Side-chain swaps in a nanobody against a GDP-mannose mannosyl hydrolase

The target, GDP-mannose mannosyl hydrolase from Nitrososphaerota: MFEERRAVAAASALVEREGAVLLVKRGRMPARGKWSLPGGAVRWEEPIRNAVVREVLEETGVLIEVGQVLDVVDVFYREGGQLLYHYVVVCFAGKYLRGDLKPGSDAEDARWVQTNDLRNYDITPTAWKVITRVLGIKQ

The starting binder, a 116-residue nanobody: EVQLVESGGGLVQAGGSLRLFCAASGFLYRYELLAWLRQAPGKRREWVALIYGEDLINYADSVKDRFTISRDNAKNTVSLQMNSLKPEDTAIYFCARLTGTGPFLWGQGTQVTVSS

The predicted pose of the binder on its target:
Amino acid sequence: MFEERRAVAAASALVEREGAVLLVKRGRMPARGKWSLPGGAVRWEEPIRNAVVREVLEETGVLIEVGQVLDVVDVFYREGGQLLYHYVVVCFAGKYLRGDLKPGSDAEDARWVQTNDLRNYDITPTAWKVITRVLGIKQ
Amino acid sequence: EVQLVESGGGLVQAGGSLRLFCAASGFLYRYELLAWLRQAPGKRREWVALIYGEDLINYADSVKDRFTISRDNAKNTVSLQMNSLKPEDTAIYFCARLTGTGPFLWGQGTQVTVSS
Repeated sequence: MFEERRAVAAASALVEREGAVLLVKRGRMPARGKWSLPGGAVRWEEPIRNAVVREVLEETGVLIEVGQVLDVVDVFYREGGQLLYHYVVVCFAGKYLRGDLKPGSDAEDARWVQTNDLRNYDITPTAWKVITRVLGIKQ
Repeated sequence: EVQLVESGGGLVQAGGSLRLFCAASGFLYRYELLAWLRQAPGKRREWVALIYGEDLINYADSVKDRFTISRDNAKNTVSLQMNSLKPEDTAIYFCARLTGTGPFLWGQGTQVTVSS
């Protein structure tokens, strides 16, 4: 009997503070070494809006209040022609409540990046699409 | 609708201990963010401790290693064990449920007074 692979539900948050966006540097595959929005997989029995609060707190030390859905994206990652990861990611607006940056969990680093400096970061394509659309930045 | 009620506050001498309890009148999800906050006279409400599920706990630096947050899902309670209390810990302590959706849910608070 073979087991069928399934896409994994995930959530991320676009968090703005004082003209900056909260980014995390990936410490694991997929996209190790690239910057993205904080987020991760939804746990069994975990409401997705609670999952995004947990993931942002774990990865960055920041507490947010979850706002509207900004986008739903597929993240595909292939290596050697083989699909290794498929996430269905719900991207939320996140309102900063409190917390100093304390990178943890899967993140190598966490930063508040001023919008004028975003192009200096190697940001994943799916994160870049959401960020530029929401903030009105030309791609 | 869930209500939160705090108890266990009182007067204690510096260096002493108190345990606060927060009882919920309804069901709490295993995966909710629960918290204790406090407000001293004339100051803004500040975060004391957070707990999410069984494995994500954060403390304010001012209480780290002195306070312990825990939850008991069978009893629908969250507690805060407060050791080595200082006069600066004097405040009204609030229990909160901080979900990712809807308004935050707050208790009415319990007074803790720490005398020199």

The site on the target comprises a loop from Arg43 to Pro47, a helix from Arg49 to Glu58, and strands carrying Leu63 to Val66, Leu97 and Arg98. It mixes charged side chains with the nonpolar Val53, Leu57, Leu63, Val66 and Leu97. The structures and binding effects described here are computed predictions, and none has been measured.

Each candidate is made from the parent, meaning the best design so far, and compared with it. All swaps are in the binder, and both chains are numbered sequentially, without an antibody scheme.

The first candidate is Y52I/G100A. Tyr52, in CDR2, hydrogen-bonds to target Glu46 and the Asn50 backbone and lies against Asn50 and Arg54. The backbone of Gly100, in CDR3, also bonds to target Asn50. The result is a large predicted loss. Ile52 keeps only the Arg54 contact and Ala100 makes no hydrogen bond, so lost polar anchors probably outweigh the contacts gained elsewhere.

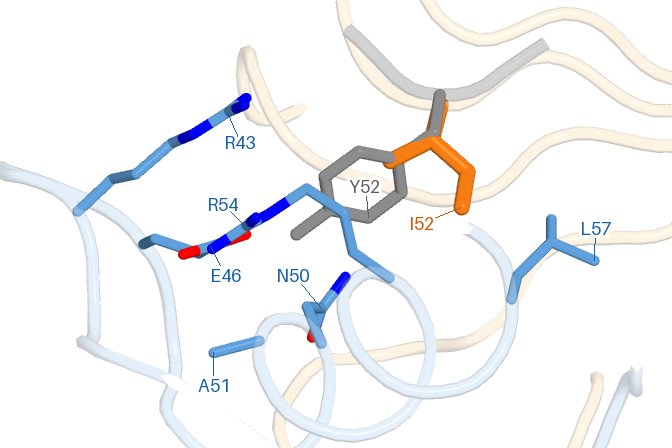
Y52I near target Glu46, Asn50 and Arg54, with the old side chain gray, the new one orange and target residues blue. In every panel, a dashed line is a polar contact in that particular model; a bond that most other predictions lack is treated as absent in the text.

E32M/L56N changes Glu32 in CDR1, which grazes target Asn50, and Leu56 in CDR2, which rests on target Arg54, Leu57 and Glu58. The modelled interaction gets much weaker. No reliable placement of the binder emerges, though a polar amide is plausibly a poor substitute for leucine beside Leu57.

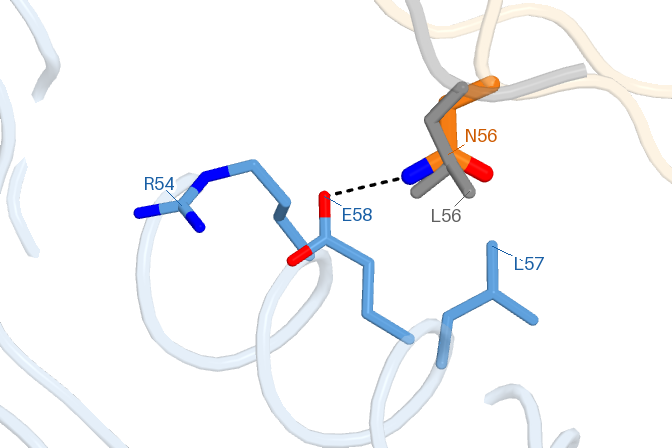
L56N beside target Arg54, Leu57 and Glu58.

Y31H/F104S replaces two aromatics. Tyr31 in CDR1 lies against target Arg43, Glu45 and Glu46, and Phe104 in CDR3 against target Glu65 and Leu97. Predicted binding is about the same. His31 keeps the loop contacts and adds a hydrogen bond to the target's Trp44 backbone, while Ser104 finds no lasting partner. The effects may be small, or they may cancel.

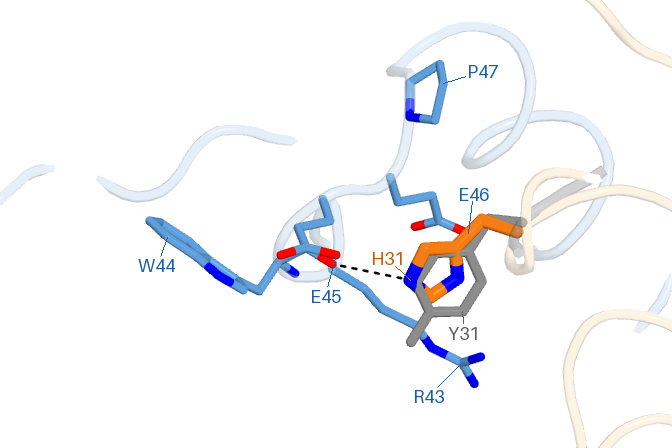
Y31H with target Arg43, Trp44, Glu45 and Glu46.

Y31H/F104L alters the same loop and strand contacts, with a nonpolar replacement for Phe104. The modelled interaction holds level. His31 again bonds to target Trp44, and leucine engages the strands no better than serine, suggesting that this parent depends little on Phe104.

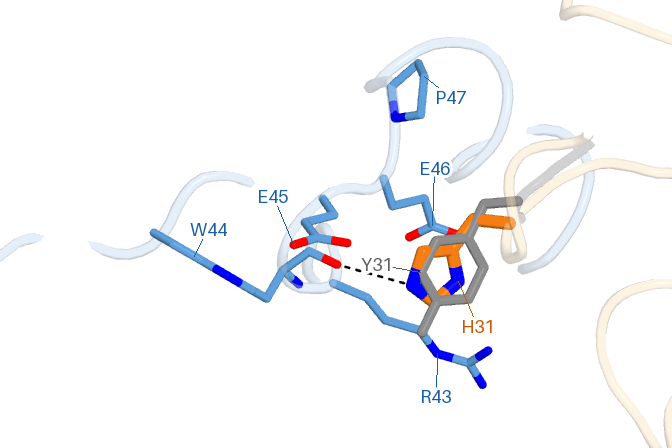
Y31H against the target loop from Arg43 to Pro47.

In Y52S/L56F, both CDR2 residues lying along the target helix change together. A large predicted loss follows, with no dependable bound arrangement. Serine is probably too short to reach target Glu46, although the bulkier Phe56 may contribute.

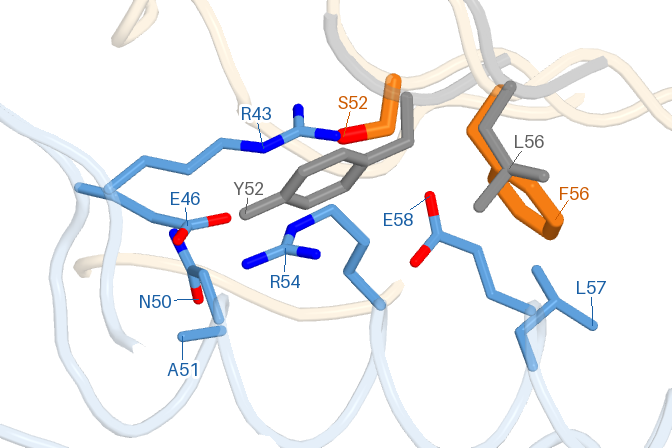
Y52S/L56F laid onto the parent's pose, near target Glu46, Asn50, Arg54 and Leu57.

Y52I/T99S replaces the tyrosine that bridges target Glu46 and the helix, along with Thr99 in CDR3, which brushes target Asn50. The modelled interaction becomes far weaker, and the binder's position is uncertain. Every candidate lacking Tyr52 has fared badly, which implicates its ring and hydroxyl without isolating them.

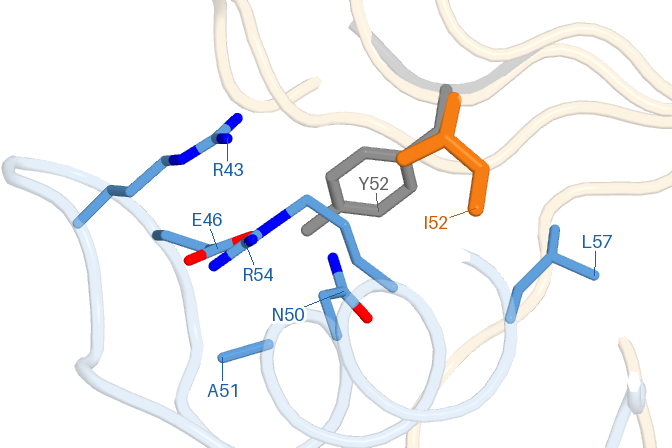
Y52I with target Glu46, Asn50 and Arg54.

Y31T/F104W puts a smaller residue against the target loop and a larger one where Phe104 meets target Glu65 and Leu97. There is no clear predicted change. Thr31 retains the Glu46 contact and the backbone hydrogen bond that Tyr31 makes to target Asn50, while Trp104 only skims target Leu63. Both positions seem tolerant.

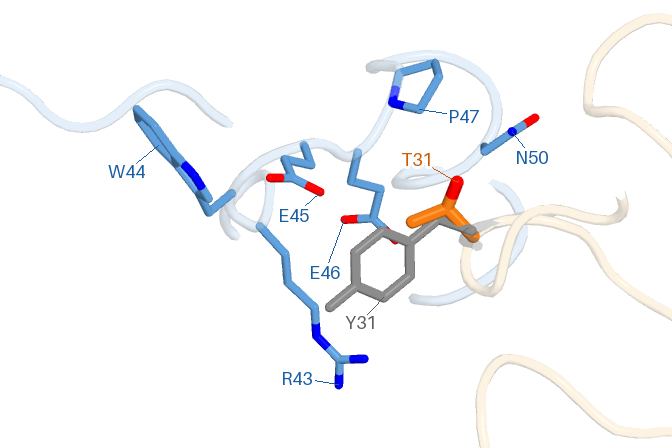
Y31T near target Arg43, Glu45, Glu46 and Asn50.

L33I/G100H changes Leu33 in CDR1, which touches target Leu63, and the glycine bonded to target Asn50. This gives a predicted loss. Ile33 shifts to target Val53, and His100 leans on target Arg49 without the backbone bond. A bulky residue here may displace CDR3, since binder Phe104 also leaves target Glu65.

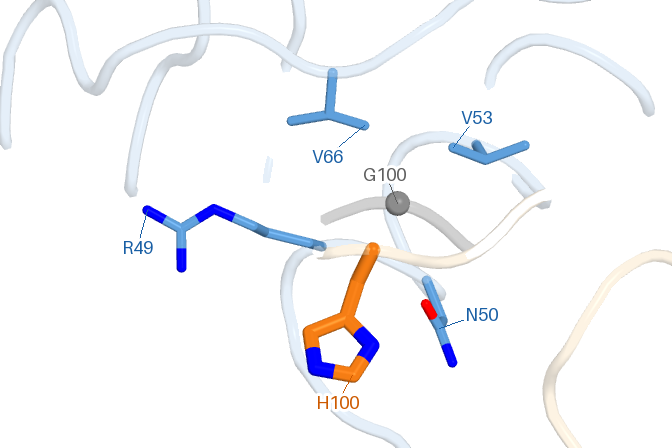
G100H among target Arg49, Asn50, Val53 and Val66.

L56F/T99V enlarges the leucine on target Arg54, Leu57 and Glu58 and removes the threonine hydroxyl near target Asn50. Predicted binding falls sharply. The complex is too uncertain for its contacts to explain why.

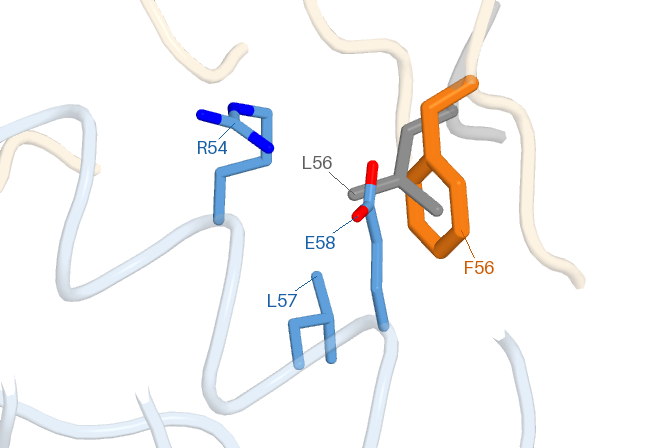
L56F beside target Arg54, Leu57 and Glu58.

L56F/G100R combines the same swap on the helix with replacement of the glycine that bonds to target Asn50. The modelled interaction gets weaker. Phe56 touches target Leu57 and Glu58 but not Arg54, and Arg100 loses the hydrogen bond. Its positive charge may also be unwelcome near target Arg49.

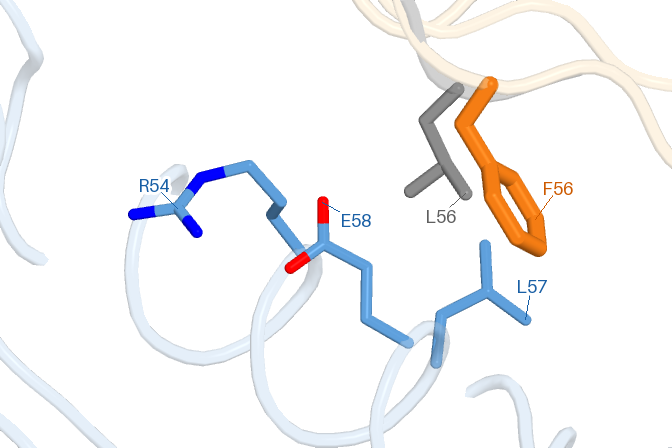
L56F at target helix residues Arg54, Leu57 and Glu58.

N58D/P103Q changes Asn58 in CDR2, which just reaches target Leu57, and Pro103 in CDR3, which has no consistent contact. The outcome is a predicted gain, and this candidate becomes the parent. Asp58 forms a salt bridge with target Arg98, and Gln103 hydrogen-bonds to the target's Val66 backbone. Binder Trp47, Leu50 and Leu98 also gain contacts. Either swap could be responsible, as each supplies a partner for a polar group on the strands.

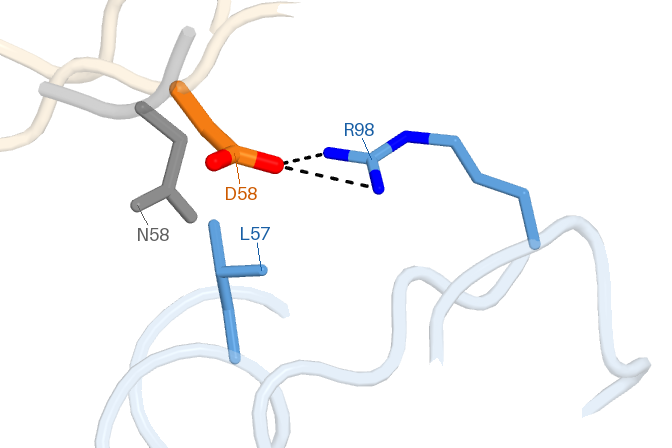
N58D with target Leu57 and Arg98.

R30K/G100A alters Arg30 in CDR1, which has no regular target partner, and Gly100, now only grazing target Arg49 and Asn50. The prediction is essentially unchanged, and the parent stays. Ala100 touches target Pro47. A methyl group apparently fits here, which points further to Y52I in the first candidate's loss.

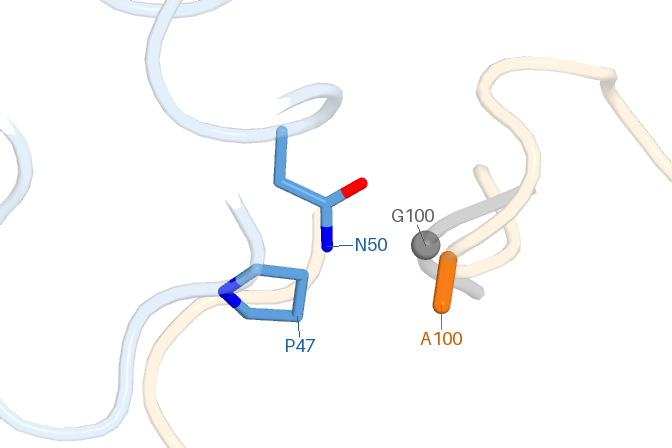
G100A near target Pro47 and Asn50.

G102L/Q103R replaces two CDR3 residues that hydrogen-bond to the target's Val66 backbone, Gly102 doing so through its own backbone. The predicted loss is large. Leu102 touches Val66, but both bonds disappear and Arg103 finds no stable contact. Glycine probably allows a close approach of the main chains that leucine obstructs.

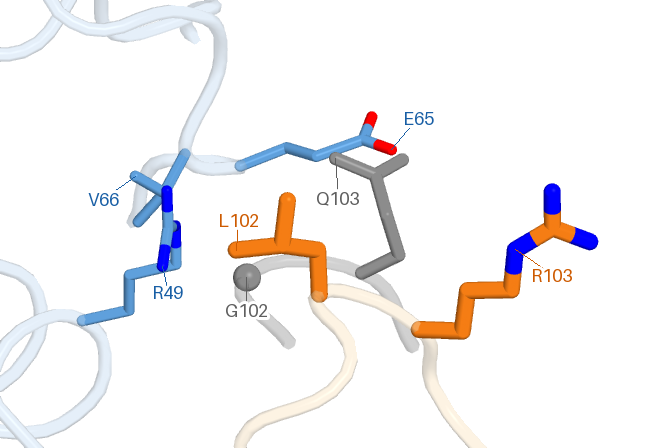
G102L/Q103R with target Arg49, Glu65 and Val66.

Y29R/L98F changes Tyr29 in CDR1, which makes no lasting contact, and Leu98 in CDR3, which sits on target Asn50 and Val53. The modelled interaction gets stronger, and both swaps are carried forward. Phe98 keeps those contacts and extends to target Arg49 and Val66, while binder Gln103 settles against target Glu65. Arg29 remains unengaged, so the ring filling space between helix and strand is the likelier explanation, though it is not tested alone.

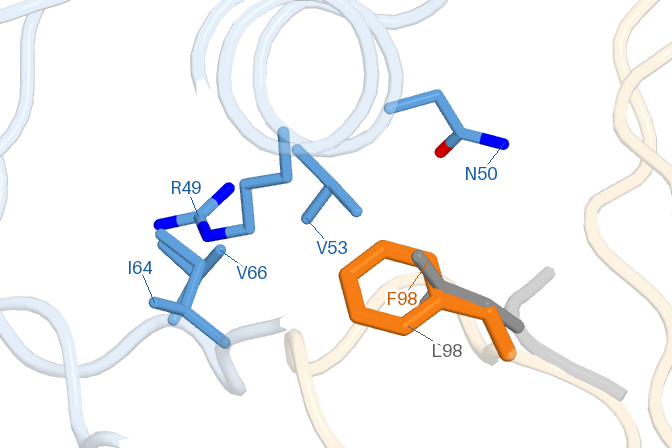
L98F among target Arg49, Asn50, Val53 and Val66.

Y31T/L56M replaces the tyrosine on the target loop and the leucine now resting on target Leu57 and Glu58. A predicted loss results. Thr31 gives up target Arg43 but bonds to the Glu45 backbone, and Met56 keeps leucine's partners. The contacts offer no clear cause, although the earlier tolerance of Thr31 casts some suspicion on the more flexible methionine.

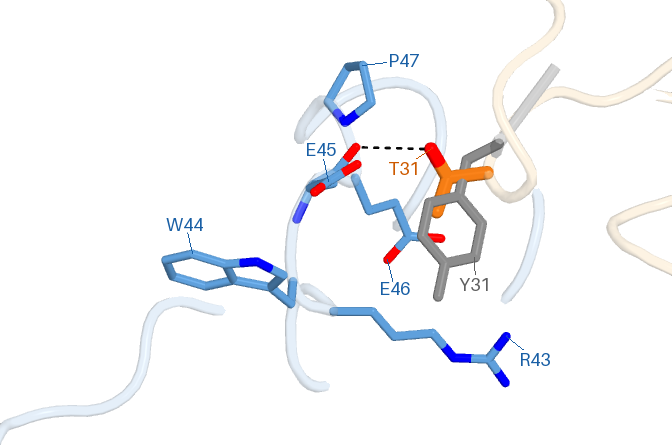
Y31T with target Arg43, Glu45 and Glu46.

L50I/G102L changes Leu50 in CDR2, which covers target Leu57 and Leu63, and the glycine bonded to target Val66. The modelled interaction weakens. Ile50 keeps only Leu63, Leu102 trades the bond for contact with target Gly67, and binder Phe104 loses its hold on target Glu65. Leucine at 102 again appears to push CDR3 off the strand.

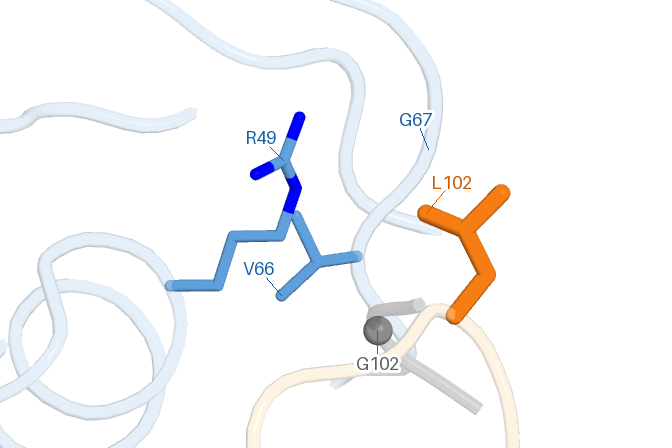
G102L near target Arg49, Val66 and Gly67.

L34F/G100D alters Leu34 in CDR1, which has no persistent target contact, and Gly100, which brushes target Arg49. This brings a predicted gain and a new parent. The contacts do not explain it, since Phe34 stays out of the interface and Asp100 still only brushes Arg49. Longer-range charge attraction or better packing within the nanobody is possible.

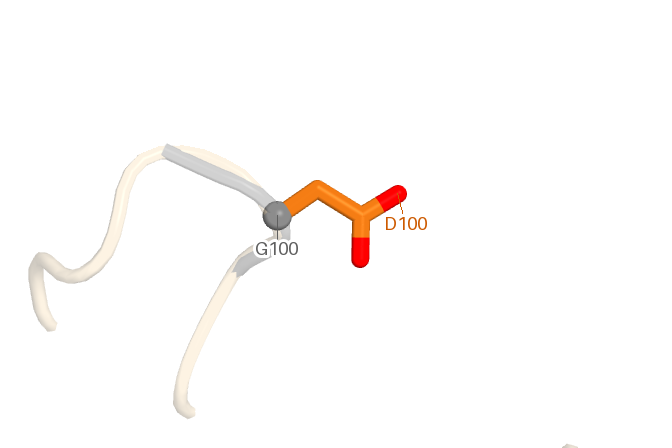
G100D, with no target residue close enough to be drawn.

D58E/Q103K lengthens the acid paired with target Arg98 and replaces the glutamine that contacts target Glu65 and Val66. Predicted binding stays about level, so the parent is retained. Binder Glu58 preserves the salt bridge and touches target Leu57, while Lys103 stays on Glu65 but loses the Val66 bond. Either acid seems to serve, and the glutamine's bond may be dispensable or compensated.

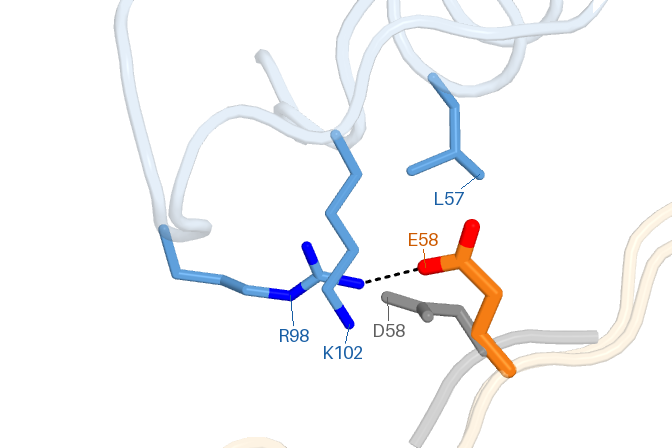
D58E with target Leu57, Arg98 and Lys102.

The best design overall carries Y29R/L34F/N58D/L98F/G100D/P103Q. It shows a large predicted gain over the start, with a confidently modelled interface.

Its sequence: EVQLVESGGGLVQAGGSLRLFCAASGFLRRYELFAWLRQAPGKRREWVALIYGEDLIDYADSVKDRFTISRDNAKNTVSLQMNSLKPEDTAIYFCARFTDTGQFLWGQGTQVTVSS

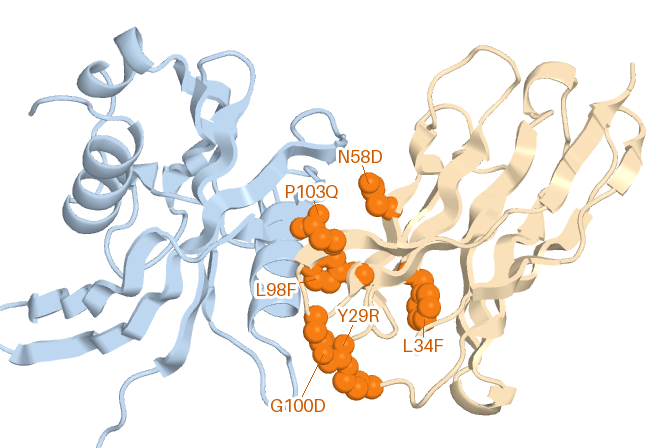
The whole final complex, with the target pale blue, the binder pale orange and side chains that differ from the start as orange spheres.

Along the target helix, the predictions favor a binder with tyrosine at 52, able to lie on Asn50 and Arg54 while bonding to Glu46, and leucines at 50 and 56 around target Leu57. They also favor phenylalanine at binder position 98, spanning target Val53 and Val66. On the strands, the preferred binder has an acid at 58 for target Arg98, framework Trp47 over target Leu63, Leu97 and Arg98, and Gly102 bonded backbone to backbone with target Val66, next to a long polar residue such as Gln103. Because the swaps come in pairs, these individual preferences are inferences.

Binder positions 31 and 104 contact the target but appear more forgiving, at least in the starting design, and position 100 does best when small or acidic. The predictions argue against removing the Tyr52 ring, replacing Leu56, putting a bulky side chain at 102, or placing histidine or arginine at 100 beside target Arg49.